The starting design is a 70-residue minibinder with two helices, set against a helix-hairpin-helix domain-containing protein from the FCB group of bacteria.

Target: MNFLRVGLFALALSVAACGGSGGSYDSSADGEVAPADVVSTQGEGLLDANTAAEQTLHEATGDTVATHLVAHRPFASLGELFASLAAEIGEEAAEEILKTVFIPVEVNSASDEDILAIPGVGSRMLHEFKEYRPYENMAQFEREIGKYVDDEELARLVKYVTL

Starting binder: NEEDEEEDRAEFNEYFQRMRRRQAAAMERAAEGLSGKEKEKLLFRLTIPLYFAARREFRQLRREERAAAQ

Predicted complex (target, then binder):
């Protein structure tokens, strides 16, 4: 009976094994090298819609939006998340939610819709994001995009994106 | 340009809701025989590609309007 709490066996995929026994021999093998970066929840004020705890979503977005997020996740991208919200509450309210809740945007492969879904990003910044592809690292992203925005805006944009 | 994009968002919301109403019968037919959570999940999954199709169509129409106004 209690064995049905197979939730514990799901922890086996906790994949501390991202690099396998990574810690012991991996120099570069630490995967793409930073699996935690893809979650982007490192105290930067954003919640990953796919992985955030249900209670946390409810506290951050209210019961109606959080119920929607939990019922329909996983979302494939920031653009899909935006579209799903905007279809129900309009684009302005959806953009407001995305100031708190997001999906990491992979800068080298993201669609136009994914980039445009970043709050405050319009067609000018979309053009700039795409102009410098492919990005090799976040330092390059910060260097190139930092030409077009101030430091505060750059720090904000960095929270939404990953390689 | 960004003020234009905000105006386009408001107009797009109206455009999408009109398209959604046009597709309502087809979406109900696709969900025929489903109820409760199953129907809700299907209608949700149909809404996403409808949204993106509407967005592409709206952008094209706005480009054509701007070109014609030149």

The binder's second helix lays F44, I48, Y51 and F52 along the target surface around G79 to A86, flanked by salt bridges from R45 to target E80 and R55 to target E91. From the first helix, R9, F12 and N13 also meet target E91, F16 rests on A87, and R20 pairs with E88. All structures and outcomes here are computed, and none has been checked by experiment.

Each step edits the binder and is compared with the baseline, the best design so far. Edited residues are always the binder's, and the partners they contact are the target's.

## Step 1: E40->Q and F44->N

E40 grazes target H72, while F44 lies against H68, H72, F75 and S84. Predicted affinity falls, and the baseline stays. In a shifted pose, Q40 makes a backbone hydrogen bond with H72, and N44 touches H72 and hydrogen-bonds to S84. These bonds may not repay the lost aromatic packing, though either edit could be responsible.

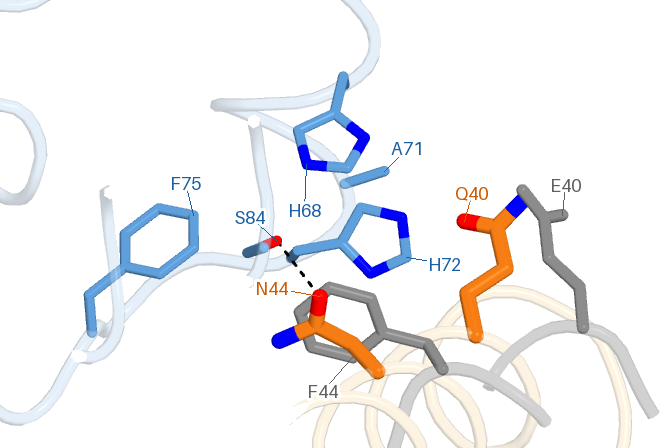
F44->N and E40->Q near target H68, H72, F75 and S84, with old side chains gray, new ones orange and target residues blue. Each close-up shows one of several predicted models, with close polar atoms joined by dashes; a bond that most other predictions lack is treated as absent in the text.

## Step 2: E6->I

E6, in the binder's N-terminal loop, only brushes target E92. The variant ranks higher and becomes the baseline. I6 finds no lasting partner, and F44 leaves H68 as the binder repositions. The contacts do not explain the gain, although removing a negative charge near E92 may contribute.

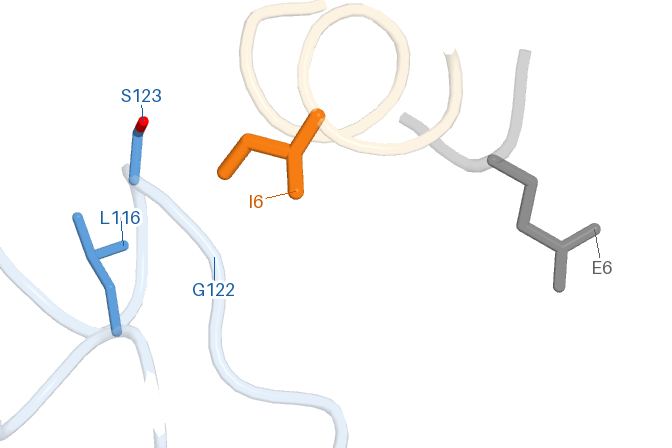
E6->I near target L116, G122 and S123, with the old binder overlaid on the new pose.

## Step 3: A53->V and L61->N

Neither of these second-helix residues holds a contact with the target. The edited binder is less likely to bind, by the model, and is dropped. The pose moves, but V53 and N61 remain unengaged. Both have lower helix propensity than the residues they replace, so the cost may lie within the binder.

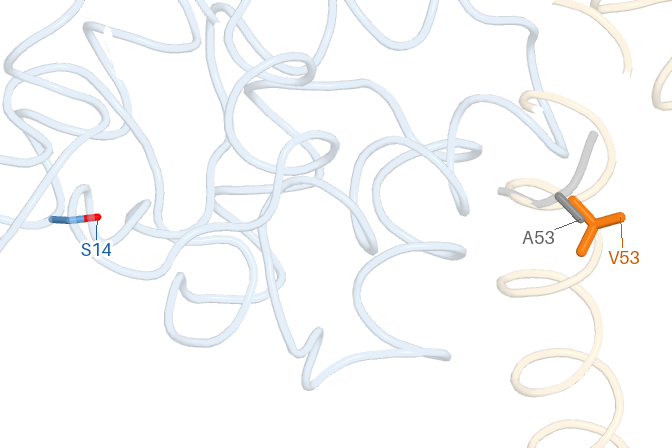
A53->V near target S14.

## Step 4: E65->V

E65 sits near the end of the second helix, clear of the target. Predicted affinity is about the same, so the baseline stands. V65 is also out of contact despite a change in pose, which probably explains the tolerance.

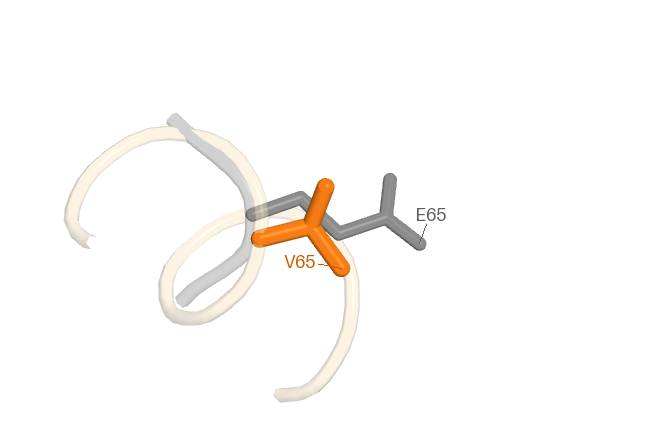
E65->V, with the old binder overlaid on the new pose and no target residue close enough to show.

## Step 5: E64->Q and E65->D

Both glutamates lie outside the interface. The variant ranks about level with the baseline and is not kept. Q64 and D65 gain no partners. Elsewhere, binder F44 regains H68 while R56 loses a salt bridge to E113, changes that may offset each other.

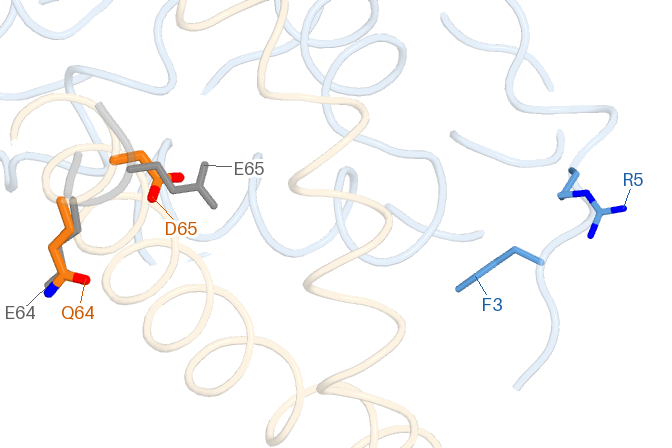
E64->Q and E65->D, shown with target F3 and R5.

## Step 6: I48->V

I48, in the middle of the second helix, covers target E80, A83 and S84. Shortening it is expected to hurt, and isoleucine stays. The binder settles differently, with V48 reaching only E80. This edit comes alone, and suggests that the extra carbon of isoleucine is needed to span the surface over A83 and S84.

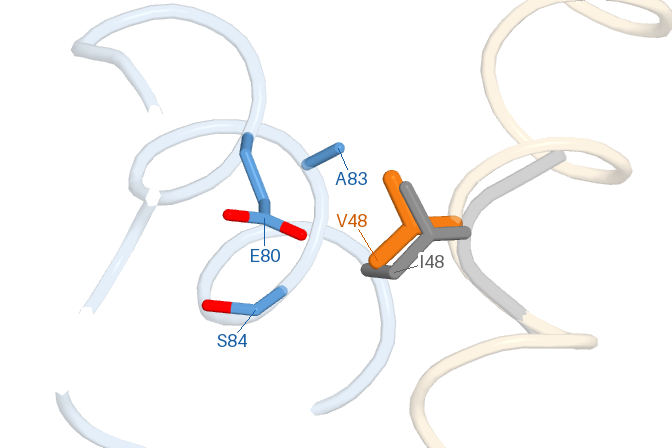
I48->V beside target E80, A83 and S84.

## Step 7: R55->G and A68->L

R55 forms a salt bridge with target E91, whereas A68, near the C-terminus, has no partner. Predicted affinity falls sharply, and both edits are discarded. The model cannot place the variant reliably, so its contacts are unknown. R55->G is the likelier cause, since glycine removes the charge pair and tends to destabilize a helix.

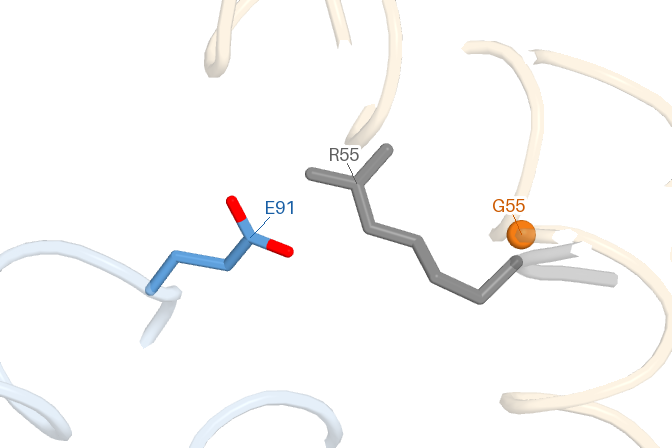
R55->G beside target E91.

## Step 8: E3->Q and N13->E

E3 is free of the target, and N13, on the first helix, lightly touches A86 and G90 in this baseline. The pair ranks lower and is set aside. Q3 stays free and E13 hydrogen-bonds to the backbone of E91, but binder Q17 loses its bond to the backbone of A87. An added carboxylate beside the acidic E91 and E92 may be unfavorable.

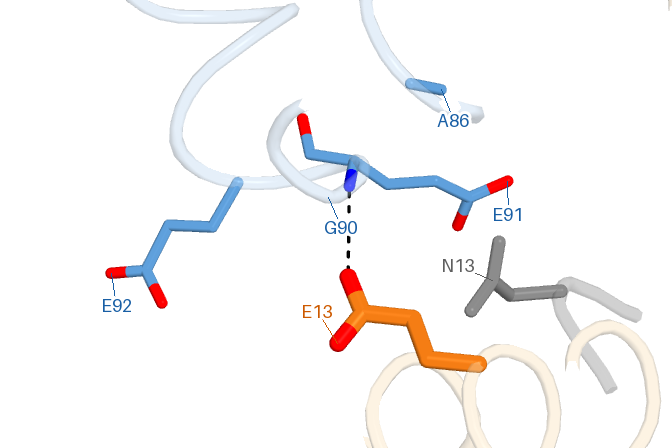
N13->E near target A86, G90, E91 and E92.

## Step 9: E40->R and Y51->H

E40 skims target H72, while Y51 lies across A83, A86, A87 and E91 and hydrogen-bonds to E91. By the model, this variant is far less likely to bind, and the baseline holds. No dependable pose emerges. The smaller, more polar histidine may fail to cover the alanines and reach E91, although a cost from the charge reversal at position 40 cannot be excluded.

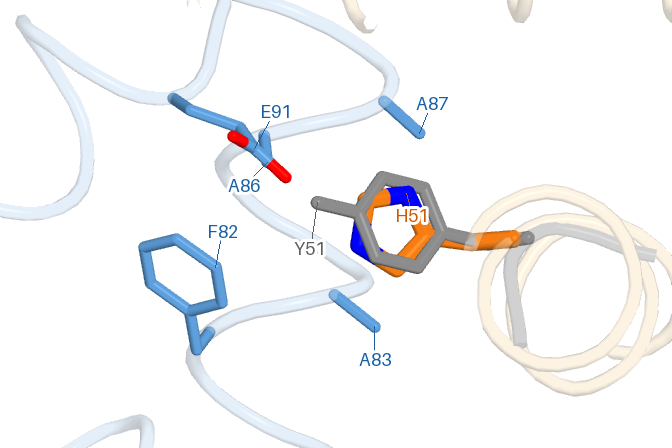
Y51->H overlaid on the baseline pose, with target F82, A83, A86, A87 and E91.

## Step 10: F52->M and E64->S

F52 rests on target G79, A83 and E113, and E64 is away from the interface. Predicted affinity is lower, so neither edit is kept. In the altered pose, M52 touches G79, E80 and A83 but not E113, and S64 touches nothing. Binder R59 gains L116, while Q17 loses its bond to A87. A flexible chain may cover the flat surface at G79 less well than a ring.

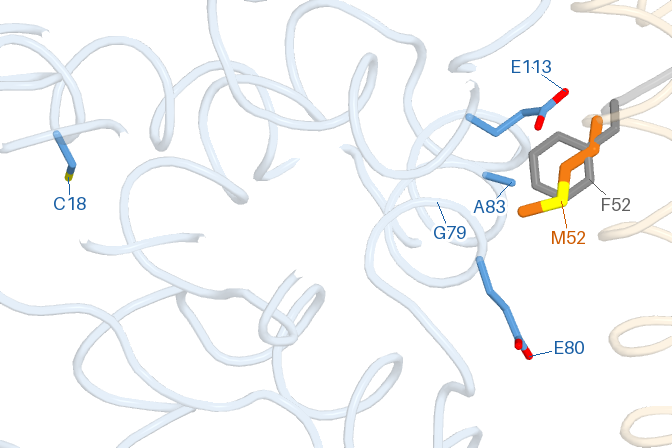
F52->M near target G79, E80, A83 and E113.

## Step 11: R45->Q and Y51->F

R45 pairs with target E80, and Y51 combines ring packing with its hydrogen bond to E91. Together the edits are expected to hurt, and the baseline is retained. Q45 has no stable partner. F51 keeps the packing and adds F82 as the binder moves, but has no hydroxyl to offer E91. Either lost polar interaction could account for the decline.

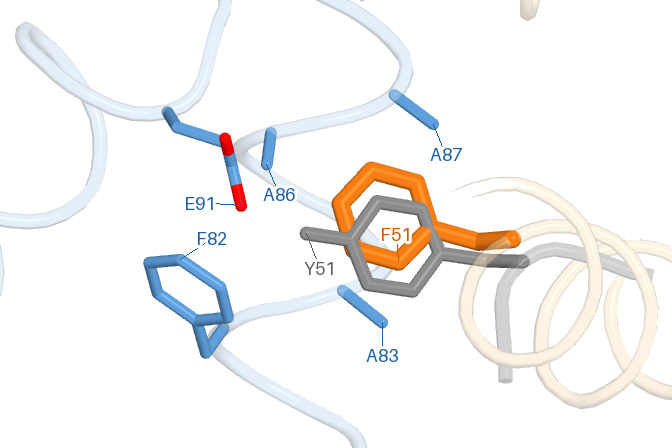
Y51->F among target F82, A83, A86, A87 and E91.

## Step 12: R9->L and E64->K

R9 runs along target E91, E92 and E95, forming salt bridges with E91 and E95, while E64 has no partner. The variant ranks far lower and is dropped. Its placement is too uncertain to assign contacts. Leucine cannot balance this acidic cluster, so losing R9 is the more plausible cause, though the edits are not tested apart.

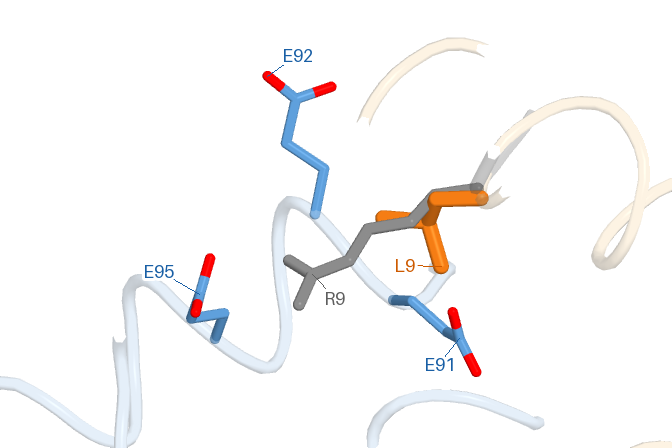
R9->L overlaid on the baseline pose, with target E91, E92 and E95.

## Step 13: M19->E and F52->W

M19, on the first helix, does not engage the target, and F52 sits against G79, A83 and E113. Predicted affinity rises sharply, making this the new baseline. W52 keeps those partners, extends to F82 and L116, and hydrogen-bonds to the backbone of G79. The pose adjusts and binder Y51 also reaches F82, while E19 stays unengaged. The larger ring and its NH donor probably drive the gain, but a contribution from E19 remains possible.

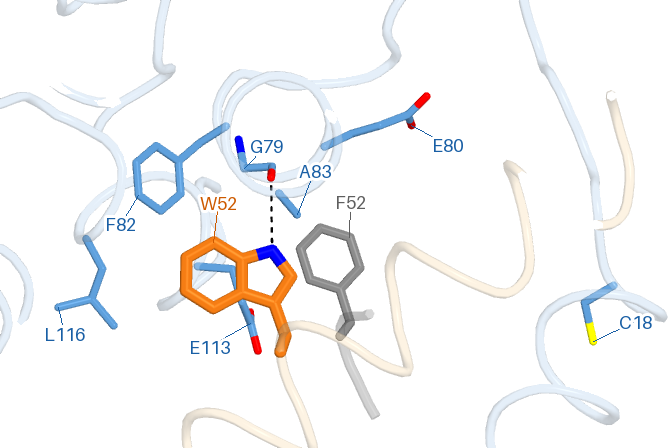
F52->W among target G79, F82, A83, E113 and L116.

## Step 14: I6->F and P49->M

Neither I6 in the loop nor P49 in the second helix has a regular partner. The pair is expected to help and is carried forward as the baseline. F6 lies against target G120, M49 meets L11 and V15, and binder E5 now packs against S123. Both edits add nonpolar contact, and replacing proline may also steady the helix, so the credit cannot be assigned to either.

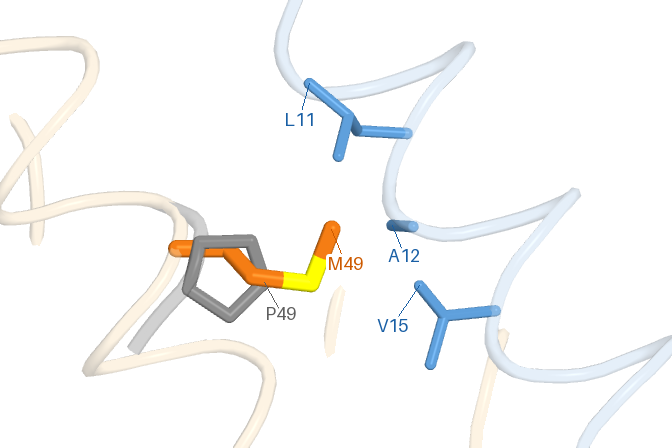
P49->M beside target L11, A12 and V15.

## Step 15: E38->K and M49->L

E38 is out of contact, and M49 touches target L11 and V15. Predicted affinity hardly changes, leaving the baseline in place. The binder shifts, K38 remains free, L49 merely grazes A16, and binder E5 loses its packing against S123. The methionine contacts therefore seem dispensable, which suggests that the previous gain owes more to F6 or to removing proline.

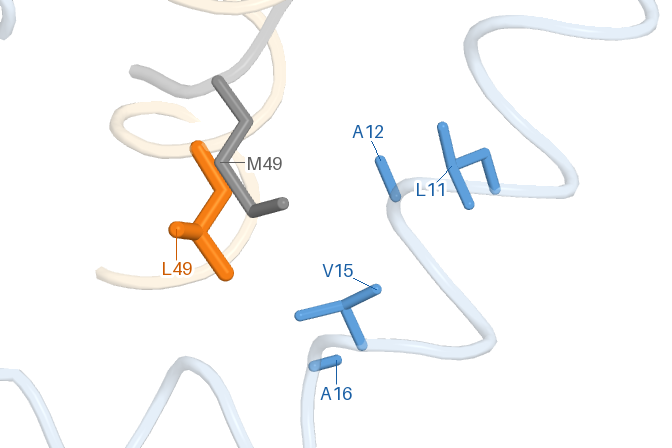
M49->L near target L11, A12, V15 and A16.

## Step 16: F44->H

F44 now contacts target H72, F75, E80 and S84. The ranking is essentially unchanged, and phenylalanine stays. H44 keeps H72, F75 and S84 and adds a hydrogen bond to S84, while binder W52 slips off L116 in the new pose. Set beside the asparagine in step 1, this suggests that a ring able to reach F75 suits the site, even if polar.

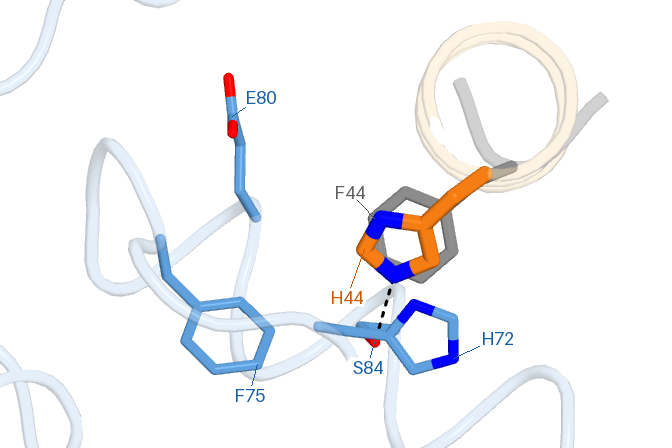
F44->H among target H72, F75, E80 and S84.

## Step 17: Q23->R and E57->A

Q23 makes glancing contact with target R5 and L8, and E57 leans on L4. The variant is about as likely to bind, by the model, and is not adopted. Neither new residue holds a contact, and binder M49 leaves L11 as the pose changes. These contacts with the target's N-terminal helix appear to count for little.

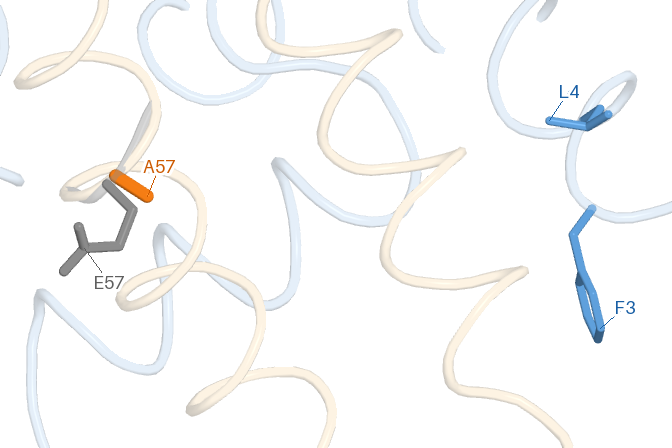
E57->A near target F3 and L4.

## Step 18: F16->Y and I48->G

F16 sits on target A87, and I48 spans E80, A83 and S84. Predicted affinity is much lower, so the baseline stays. Y16 preserves the A87 contact, but G48 scarcely reaches A83. The binder moves, E5 loses its hydrogen bonds and packing with S123, and R45 regains a salt bridge to E80. Since valine alone already ranks lower at position 48, glycine is the probable cause.

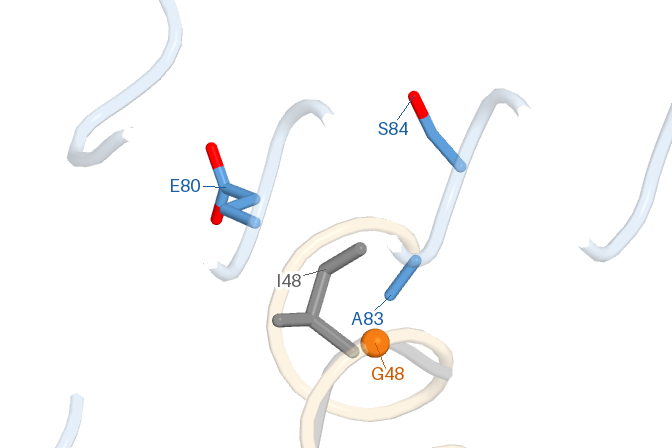
I48->G beside target E80, A83 and S84.

## The final design and what the target favors

The best design is the baseline from step 14, which differs from the start by E6->F, M19->E, P49->M and F52->W. It ranks far higher than the starting design, and its interface is predicted with confidence.

Final binder: NEEDEFEDRAEFNEYFQRERRRQAAAMERAAEGLSGKEKEKLLFRLTIMLYWAARREFRQLRREERAAAQ

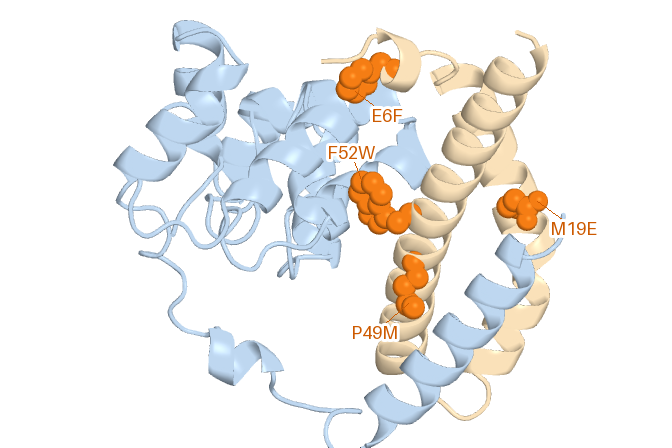
The final complex, with the target pale blue, the binder pale orange and side chains that differ from the start as orange spheres.

The predictions favor large side chains over the small residues of the target's G79 to A87 stretch. On the binder, that means isoleucine at 48, tyrosine at 51 with its hydroxyl toward target E91, and tryptophan at 52, reaching F82 and L116 while bonding to the G79 backbone. Position 44 accepts phenylalanine or histidine against target H72 and F75.

Around this core, the model favors positive charge facing the target's glutamates, especially binder R9 at E91 and E95 and R55 at E91. Binder R20, R56 and R59 add salt bridges that no step edits. A nonpolar residue is preferred over glutamate at binder position 6, and methionine or leucine serves at 49, while position 65 and contacts with the target's N-terminal helix appear to matter little.

The predictions argue against shrinking position 48 or putting glycine in the second helix. With less certainty, because these edits come in pairs, they also disfavor giving up the aromatic residues at 44 and 52, the tyrosine at 51 or the arginines at 9 and 55, and adding negative charge beside target E91 and E92.